A shallow, largely nonpolar protein surface poses a problem of fit: a binder must displace water from it while accommodating the polar and charged groups around its edge. Here the target is a bacterial phosphomevalonate dehydratase small subunit-like domain-containing protein, and the binder is a 63-residue miniprotein that presents two helices to it.

The target sequence is: MIIQGKTVNAGVAEGEAIVTQMPFNFILDLDVHSGKVKSGHELKGQELTNKIFVFPTGRGSTWGALMAYESLLRGTFCKGMVCTEAEPVIGAVAIMLDVPMLHRLTVNPVEVIKTGDYVRMDATKGVVEVIKRV

The starting binder is: REKFERAMELMAELAKEYYFEEEGGSDELLDYFVSSAYFIARMNGVDYTYEEIKERFEEALSQ

Structure prediction before any mutation:
């Protein structure tokens, strides 16, 4: 399955997808030390580290950018982001951290990609490919 | 600096499209985006002041 989308930040990444239908808040929901999702979010206990994170939108905050930077420095941040619609602050963070990011895909990615799927995203060309389904 | 300029332009473009056109915009939303950009600048050693960032953001939104 190949899905087209619009580039937020160019780059290529591949790996296991982690998917949520729930908006994600990088301050409230992410433990930057472990890369795991905190209680209070449906993904609680799951790890974002080096995953392709698929989500509907972020709820960005000034402090969320700081948490993303801390997570990246610790090696616990996701390696690519695919979302329905990029929140402006998270999009800026993706650029500053060199994390490939796509949004506005031709189909809703959270509905067609499942946690555990192996995906490749080419944000330079604006495509996401599901290589292996769970 | 050049990466920050690109990030700020993207942020303004997305904010204009989704937050100011659909929700009617507010001073609180403006301060939210400007504060976020300022924080990102400080974390990356970019020496723009809050006011300089605000002027840039306001100019981008008015276009």
């Amino acid at each position: 399955m190949i899905i087209q989308g619009k580039t937020v930040n160019a780059g290529v990444a591949e790996g296991e997808a982690i998917v949520t239908q729930m908006p994600f808040n990088f301050i409230l929901d992410l433990d930057v030390h472990s890369g795991k999702v905190k209680s209070g979010h449906e993904l609680k206990g799951q790890e974002l580290t080096n995953k392709i994170f698929v989500f509907p939108t972020g709820r960005g905050s000034t402090w969320g950018a700081l948490m993303a930077y801390e997570s990246l420095l610790r090696g616990t941040f996701c390696k690519g982001m695919v979302c329905t619609e990029a929140e402006p602050v998270i999009g800026a963070v993706a650029i500053m951290l060199d994390v490939p990011m796509l949004h506005r895909l031709t189909v809703n990615p959270v509905e067609v990609i499942k946690t555990g799927d192996y995906v490749r995203m080419d944000a330079t060309k604006g495509v996401v490919e599901v290589i292996k389904r769970v | 600096r050049e990466k920050f300029e690109r990030a700020m332009e993207l942020m303004a473009e997305l904010a204009k499209e989704y937050y100011f056109e659909e929700e009617g915009g507010s001073d609180e939303l403006l301060d939210y985006f400007v504060s976020s950009a300022y924080f990102i600048a400080r974390m990356n050693g970019v020496d723009y002041t809050y006011e300089e960032i605000k002027e840039r953001f306001e100019e981008a939104l008015s276009q």

All structures and binding outcomes here are computed predictions, not laboratory measurements. Each mutant is made from the baseline, the best design so far, and compared with it. Substitutions always refer to the binder.

The first mutant combines E17→M, Y18→L and I40→V. On the binder's first helix, E17 forms a salt bridge with target R104 and Y18 hydrogen-bonds to target E85; on the second, I40 touches target A65 and M96. The predicted effect on binding is unfavorable, and the mutant cannot be placed reliably on the target. Lost polar partners or a smaller side chain at 40 could be responsible.

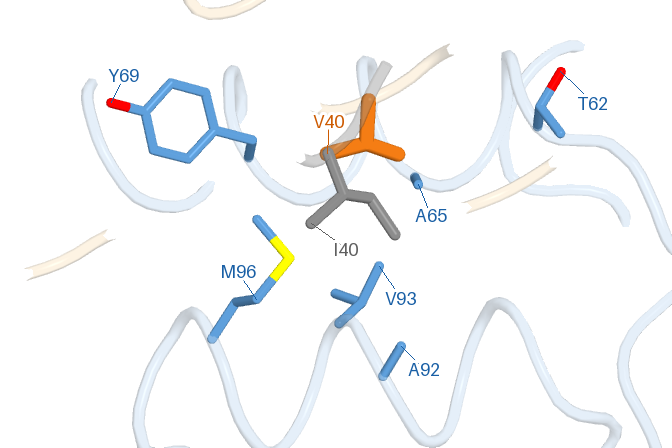
I40→V near target A65, A92 and M96, with the old side chain gray, the new one orange and target residues blue. Each close-up shows one of several predicted models, with close polar atoms joined by dashes; the description keeps to bonds found in a majority of the models.

Next come S36→I and I40→F, both on the second helix. S36 hydrogen-bonds to target T62 and touches V89, while I40 meets target A65 and M96. The computed verdict is unfavorable, again without a dependable binding geometry. Two neighboring side chains grow at once, so crowding is plausible, but neither can yet be singled out.

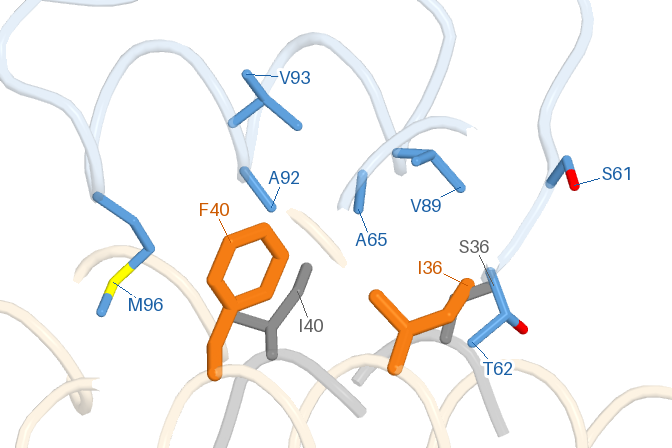
I40→F and S36→I near target T62, A65, V89 and M96.

Y18→D replaces the ring that lies against target E85 and hydrogen-bonds to it. Predicted binding is on par with the baseline, which is retained. D18 puts a negative charge near that glutamate without evident cost, suggesting that this edge contact contributes little.

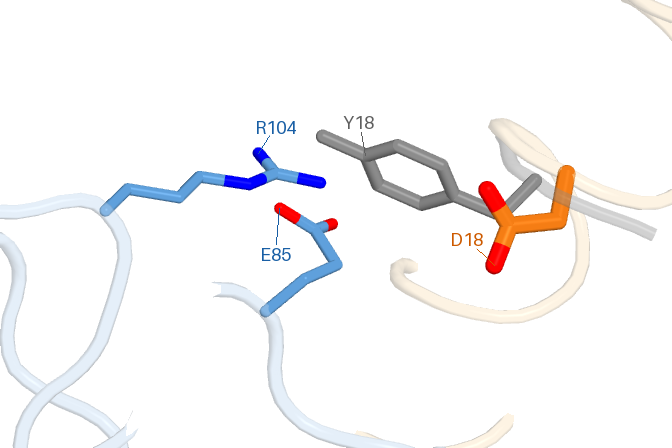
Y18→D beside target E85 and R104.

The next mutant carries E2→T, A12→I and I40→F. Neither E2 nor A12 makes a lasting target contact, whereas I40 touches target A65 and M96. This variant is predicted to bind better, and all three substitutions enter the baseline. F40 keeps both partners and reaches target A92 and V93, while T2 and I12 stay clear of the interface. Fuller coverage of the nonpolar patch is the likeliest explanation, although the ring is not tested alone. Its presence here also casts suspicion on S36→I in the earlier pair.

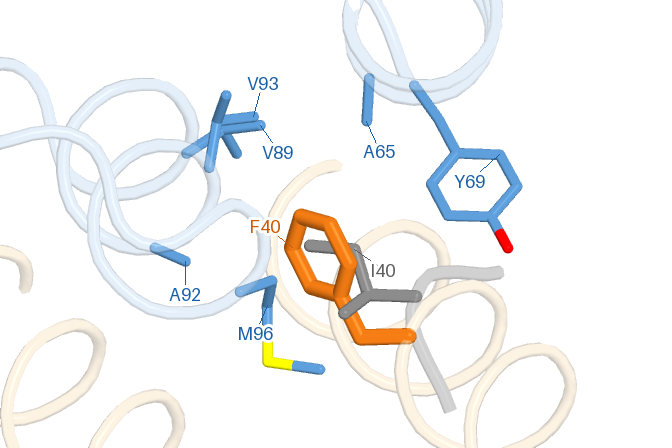
I40→F among target A65, A92, V93 and M96.

L14→Q and S36→L exchange polar and nonpolar character at two sites. L14 rests against target A86 and P88, and S36 hydrogen-bonds to target T62. In the model, this looks like a large step backward. The binder shifts, bringing Q14 against target P88 and V89 and L36 against T62 and A65. The hydrogen bond from position 36 is gone, and binder A7 and L10 leave target I95, so the new side chains may be incompatible with the original seating.

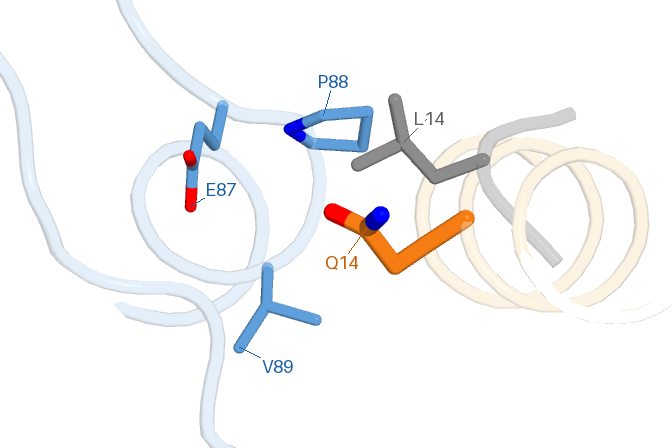
L14→Q near target E87, P88 and V89, with the old binder laid onto the new pose.

K3→I, S35→N and S36→I come together. K3 touches target I95 and M96, hydrogen-bonds to the M96 backbone and pairs with D98; S35 grazes target T62, to which S36 hydrogen-bonds. The predicted effect is strongly unfavorable, and no trustworthy complex emerges. Isoleucine can replace neither the charge nor the hydroxyl, and a bulky nonpolar residue at 36 again accompanies a loss.

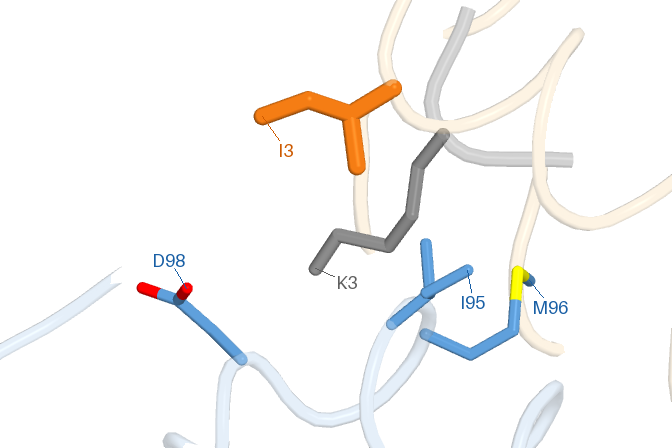
K3→I beside target I95, M96 and D98.

S35→D, F39→P and F40→P all fall on the second helix. S35 skims target T62, F39 touches T62, A65 and L66, and F40 covers A65, A92, V93 and M96. The computed verdict is strongly unfavorable, with the binder's placement uncertain. Proline lacks the backbone NH that a helix needs, so consecutive prolines probably distort the helix as well as removing two rings.

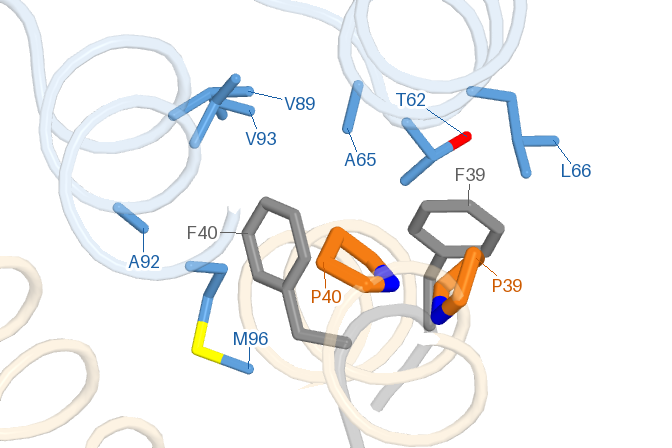
F39→P and F40→P facing target T62, A65, L66, A92 and M96.

L14→A shortens the side chain that meets target A86 and P88. Binding is predicted to be much looser than the baseline's, and the model finds no convincing arrangement. As the only substitution, it shows that position 14 matters, probably because a methyl group cannot reach far enough to cover target P88.

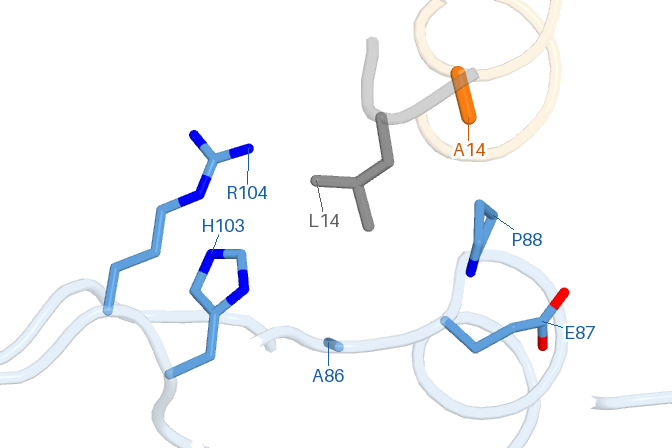
L14→A near target A86, E87 and P88.

A7→V and L10→E alter successive turns of the first helix. A7 sits against target A92, I95 and M96, and L10 against G91 and I95. This variant is predicted to bind worse. The binder moves, leaving V7 with only target M96 and E10 with only I95. Binder R6 gains a salt bridge to target D98, but K3 loses I95 and M96. A branched residue in a tight space, or a carboxylate on a nonpolar surface, could drive the shift.

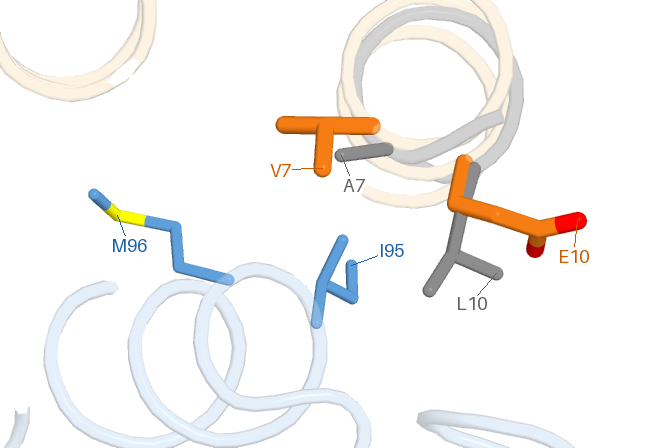
A7→V and L10→E near target I95 and M96, with the old binder laid onto the new pose.

K3→W and F4→I change the start of that helix, where K3 contacts target I95, M96 and D98 and F4 brushes M96. The prediction marks a large step backward and yields no reliable structure for the complex. Like K3→I, tryptophan removes the charge opposite target D98, a possible common cause, although neither is tested alone.

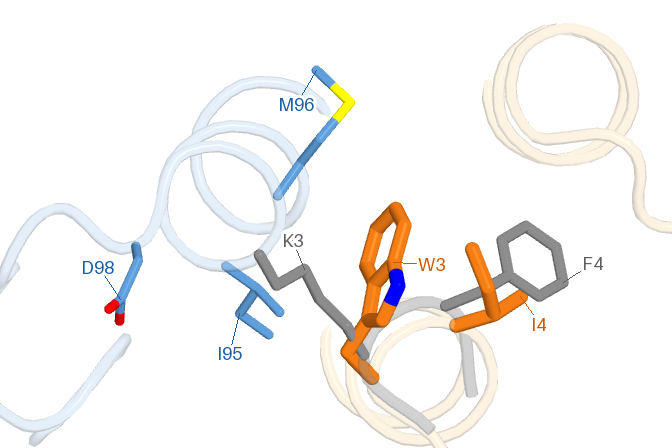
K3→W and F4→I beside target I95, M96 and D98.

L10→F enlarges the residue touching target G91 and I95. The predicted effect is favorable, and F10 joins the baseline. The ring keeps both contacts and extends to target V8 and P88. Glycine has no side chain, so G91 likely leaves room that a flat ring fills better than leucine. The gain comes even though binder K3 loses its hydrogen bond to the target backbone.

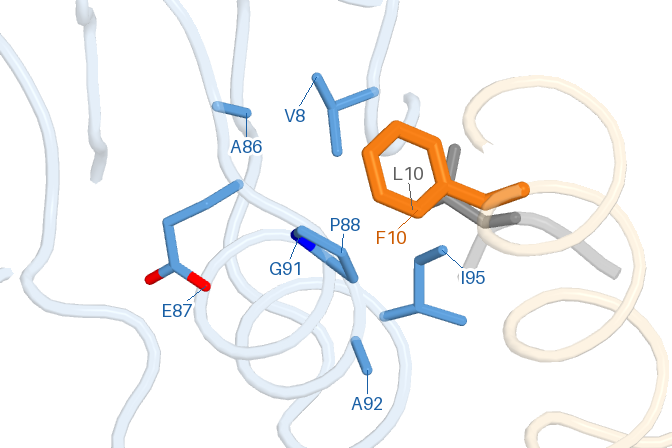
L10→F among target V8, P88, G91 and I95.

F10→W enlarges the ring that now spans target V8, P88, G91 and I95. The computed verdict is neutral, and F10 stays. Tryptophan adds target A86, but binder L14 loses target E87. The site seems to accept a larger ring without rewarding it.

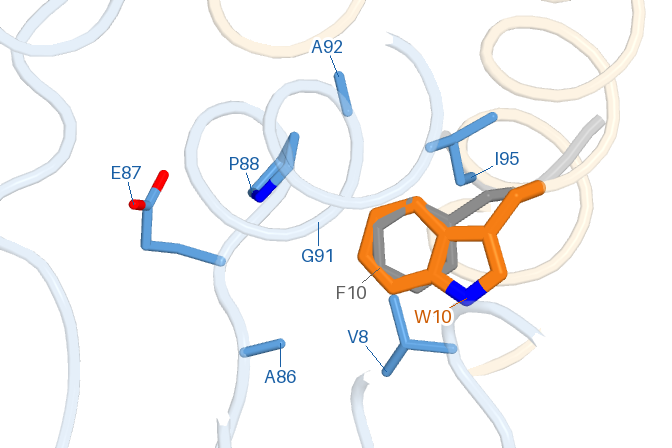
F10→W among target V8, A86, P88, G91 and I95.

F10→Y, L14→Q and F40→W follow. F10 spans target V8, P88, G91 and I95; L14 meets E87 and P88; and F40 covers A65, V89, A92, V93 and M96. The mutant is predicted to be looser than the baseline. Y10 adds hydrogen bonds to the backbone of target A86 and E87, and Q14 to E85, R104 and the A86 backbone. W40 gains target L97 but gives up V89 and A92. New hydrogen bonds must repay the cost of stripping water from polar groups, and these may not offset the altered packing.

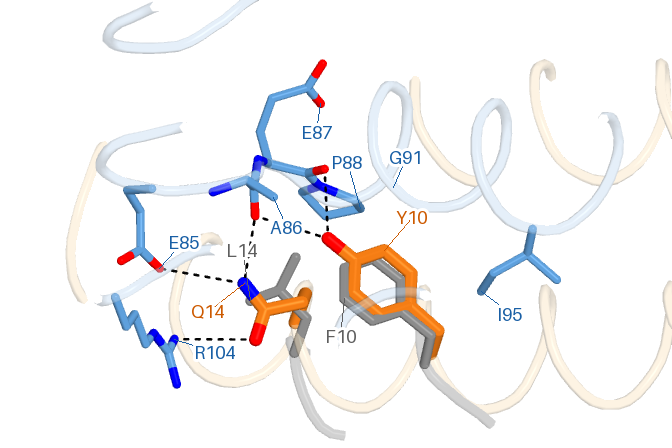
F10→Y and L14→Q near target E85, A86, E87, P88 and R104.

The next set is R6→E, M11→Q and F40→I. R6 hydrogen-bonds to target N9 and touches I95, M11 meets P88 and A92, and F40 covers the patch from A65 to M96. This variant is predicted to bind worse. E6 loses the bond to target N9, Q11 gains one to the P88 backbone, and I40 retains only A92 and M96. Reduced coverage at 40 is a plausible cause, though the polar changes may share the blame.

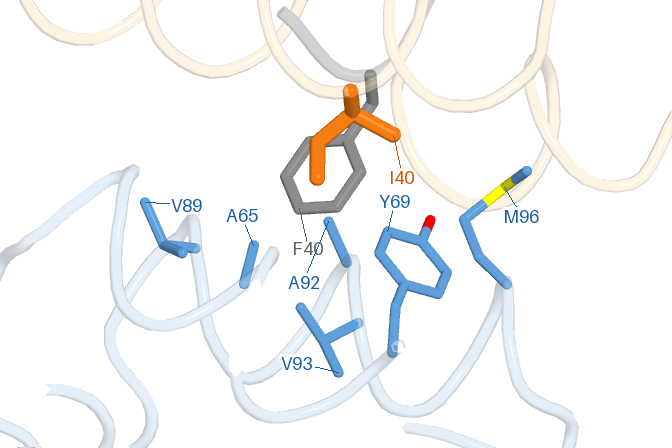
F40→I among target A65, V89, A92, V93 and M96.

K3→R and N44→F act on different helices. In this baseline, K3 touches target M96 and D98, and N44 touches M96. The model shows an improvement, and both are carried forward. R3 restores the salt bridge with target D98, the hydrogen bond to the M96 backbone and contact with I95. F44 reaches target Y69 and L97 as well as M96. Either the arginine's broader hydrogen-bonding reach or the added nonpolar cover could explain the gain.

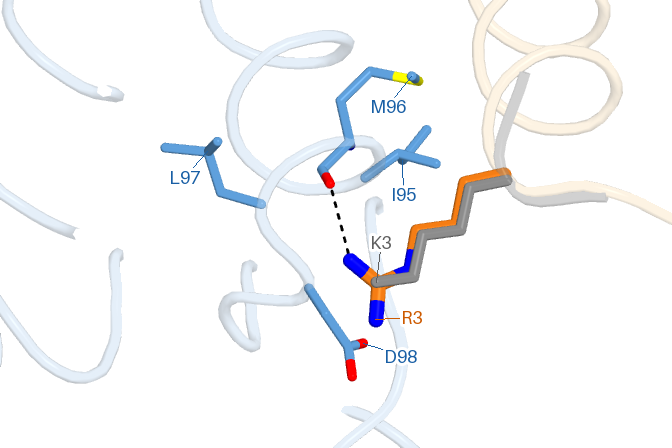
K3→R beside target I95, M96, L97 and D98.

F10→L, E17→I and F39→L introduce three aliphatic residues. F10 spans target V8, P88, G91 and I95, E17 pairs with R104, and F39 touches T62. The predicted effect is strongly unfavorable. L10 gives up target V8 and P88, I17 only grazes R104, and L39 keeps T62. Undoing the gain at 10 probably contributes, and the lost salt bridge may compound it.

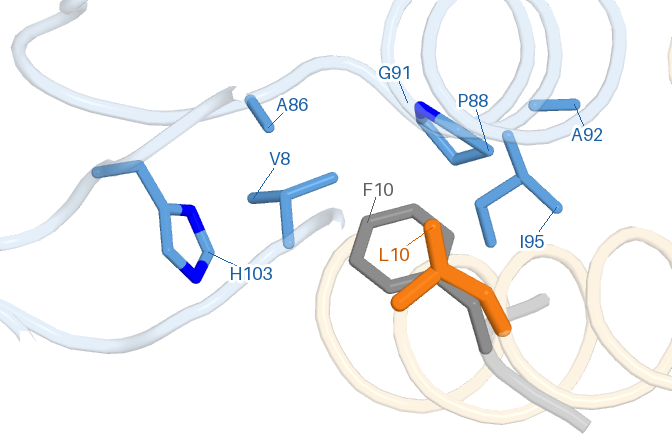
F10→L among target V8, P88, G91 and I95.

F10→N, F39→N and F40→Y add polar groups where F10 covers target P88 and G91, F39 meets T62, and F40 covers A92, V93 and their neighbors. The computed verdict is strongly unfavorable, and the binding geometry is unresolved. Small amides cannot cover what the rings did, and the tyrosine hydroxyl may lack a partner.

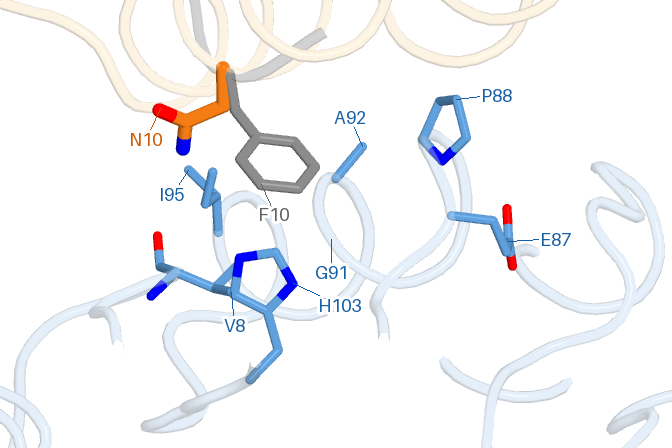
F10→N near target V8, P88, G91 and I95, with the variant laid onto the earlier design's pose.

S36→E is paired with F40→I. S36 now only brushes target T62 and V89, while F40 covers A65, V89, A92, V93 and M96. Predicted binding is looser than the baseline's. E36 hydrogen-bonds to target T62 and touches V89, but I40 makes just glancing contact with A92 and M96. Binder Y32 also loses target G60 and P88. The new hydrogen bond apparently cannot compensate.

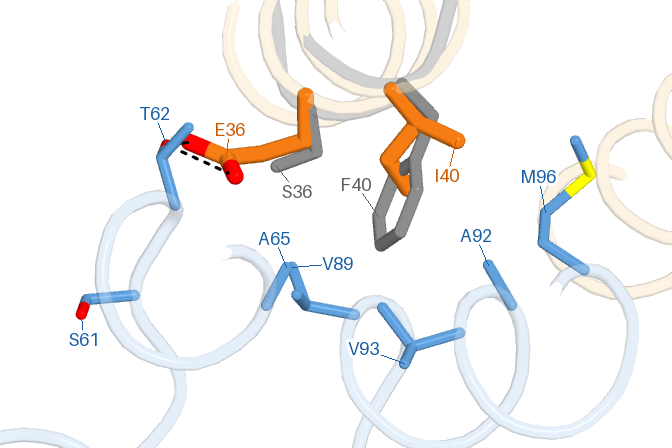
F40→I and S36→E near target T62, V89, A92 and M96.

F40→I and F44→G remove the rings that flank target M96, with F40 also covering A65, V89, A92 and V93, and F44 reaching Y69 and L97. This variant is predicted to bind worse. I40 keeps only target A92 and M96, and G44 scarcely reaches M96. Much of the patch is uncovered, and glycine may also destabilize the helix.

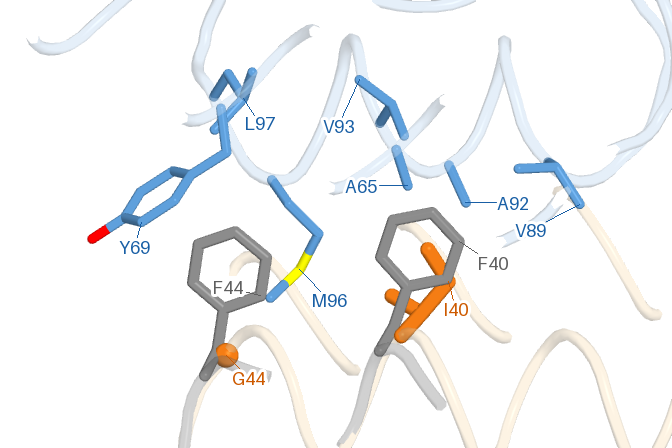
F40→I and F44→G near target Y69, A92, M96 and L97.

The best design therefore carries E2→T, K3→R, L10→F, A12→I, I40→F and N44→F. It is predicted to bind far better than the starting binder, with a confidently modelled interface.

Its sequence is: RTRFERAMEFMIELAKEYYFEEEGGSDELLDYFVSSAYFFARMFGVDYTYEEIKERFEEALSQ

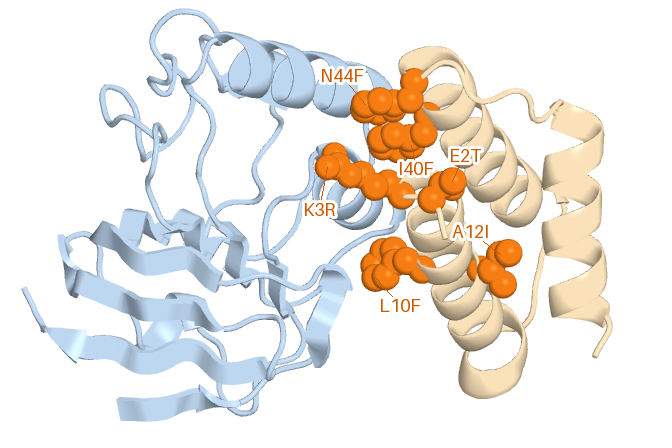
The final complex, with the target pale blue, the binder pale orange and side chains that differ from the start as orange spheres.

The predictions favor broad nonpolar coverage of the target surface from P88 to L97. The clearest evidence concerns binder position 10, where phenylalanine or tryptophan spans target V8, P88, G91 and I95, and position 14, where leucine against target P88 far outperforms alanine. Phenylalanines at 40 and 44, surrounding target M96 and reaching A65 and Y69, are also favored, though only tested alongside other substitutions. At the rim, the preferred design places arginine at 3 opposite target D98, and keeps R6 against target N9 and E17 against target R104. Position 18 tolerates even a like charge near target E85.

The predictions argue against prolines in the second helix, smaller side chains at 10, 14 and 40, and trading nonpolar cover for extra hydrogen bonds. More tentatively, they favor keeping binder positions 7 and 36 small and position 3 positively charged.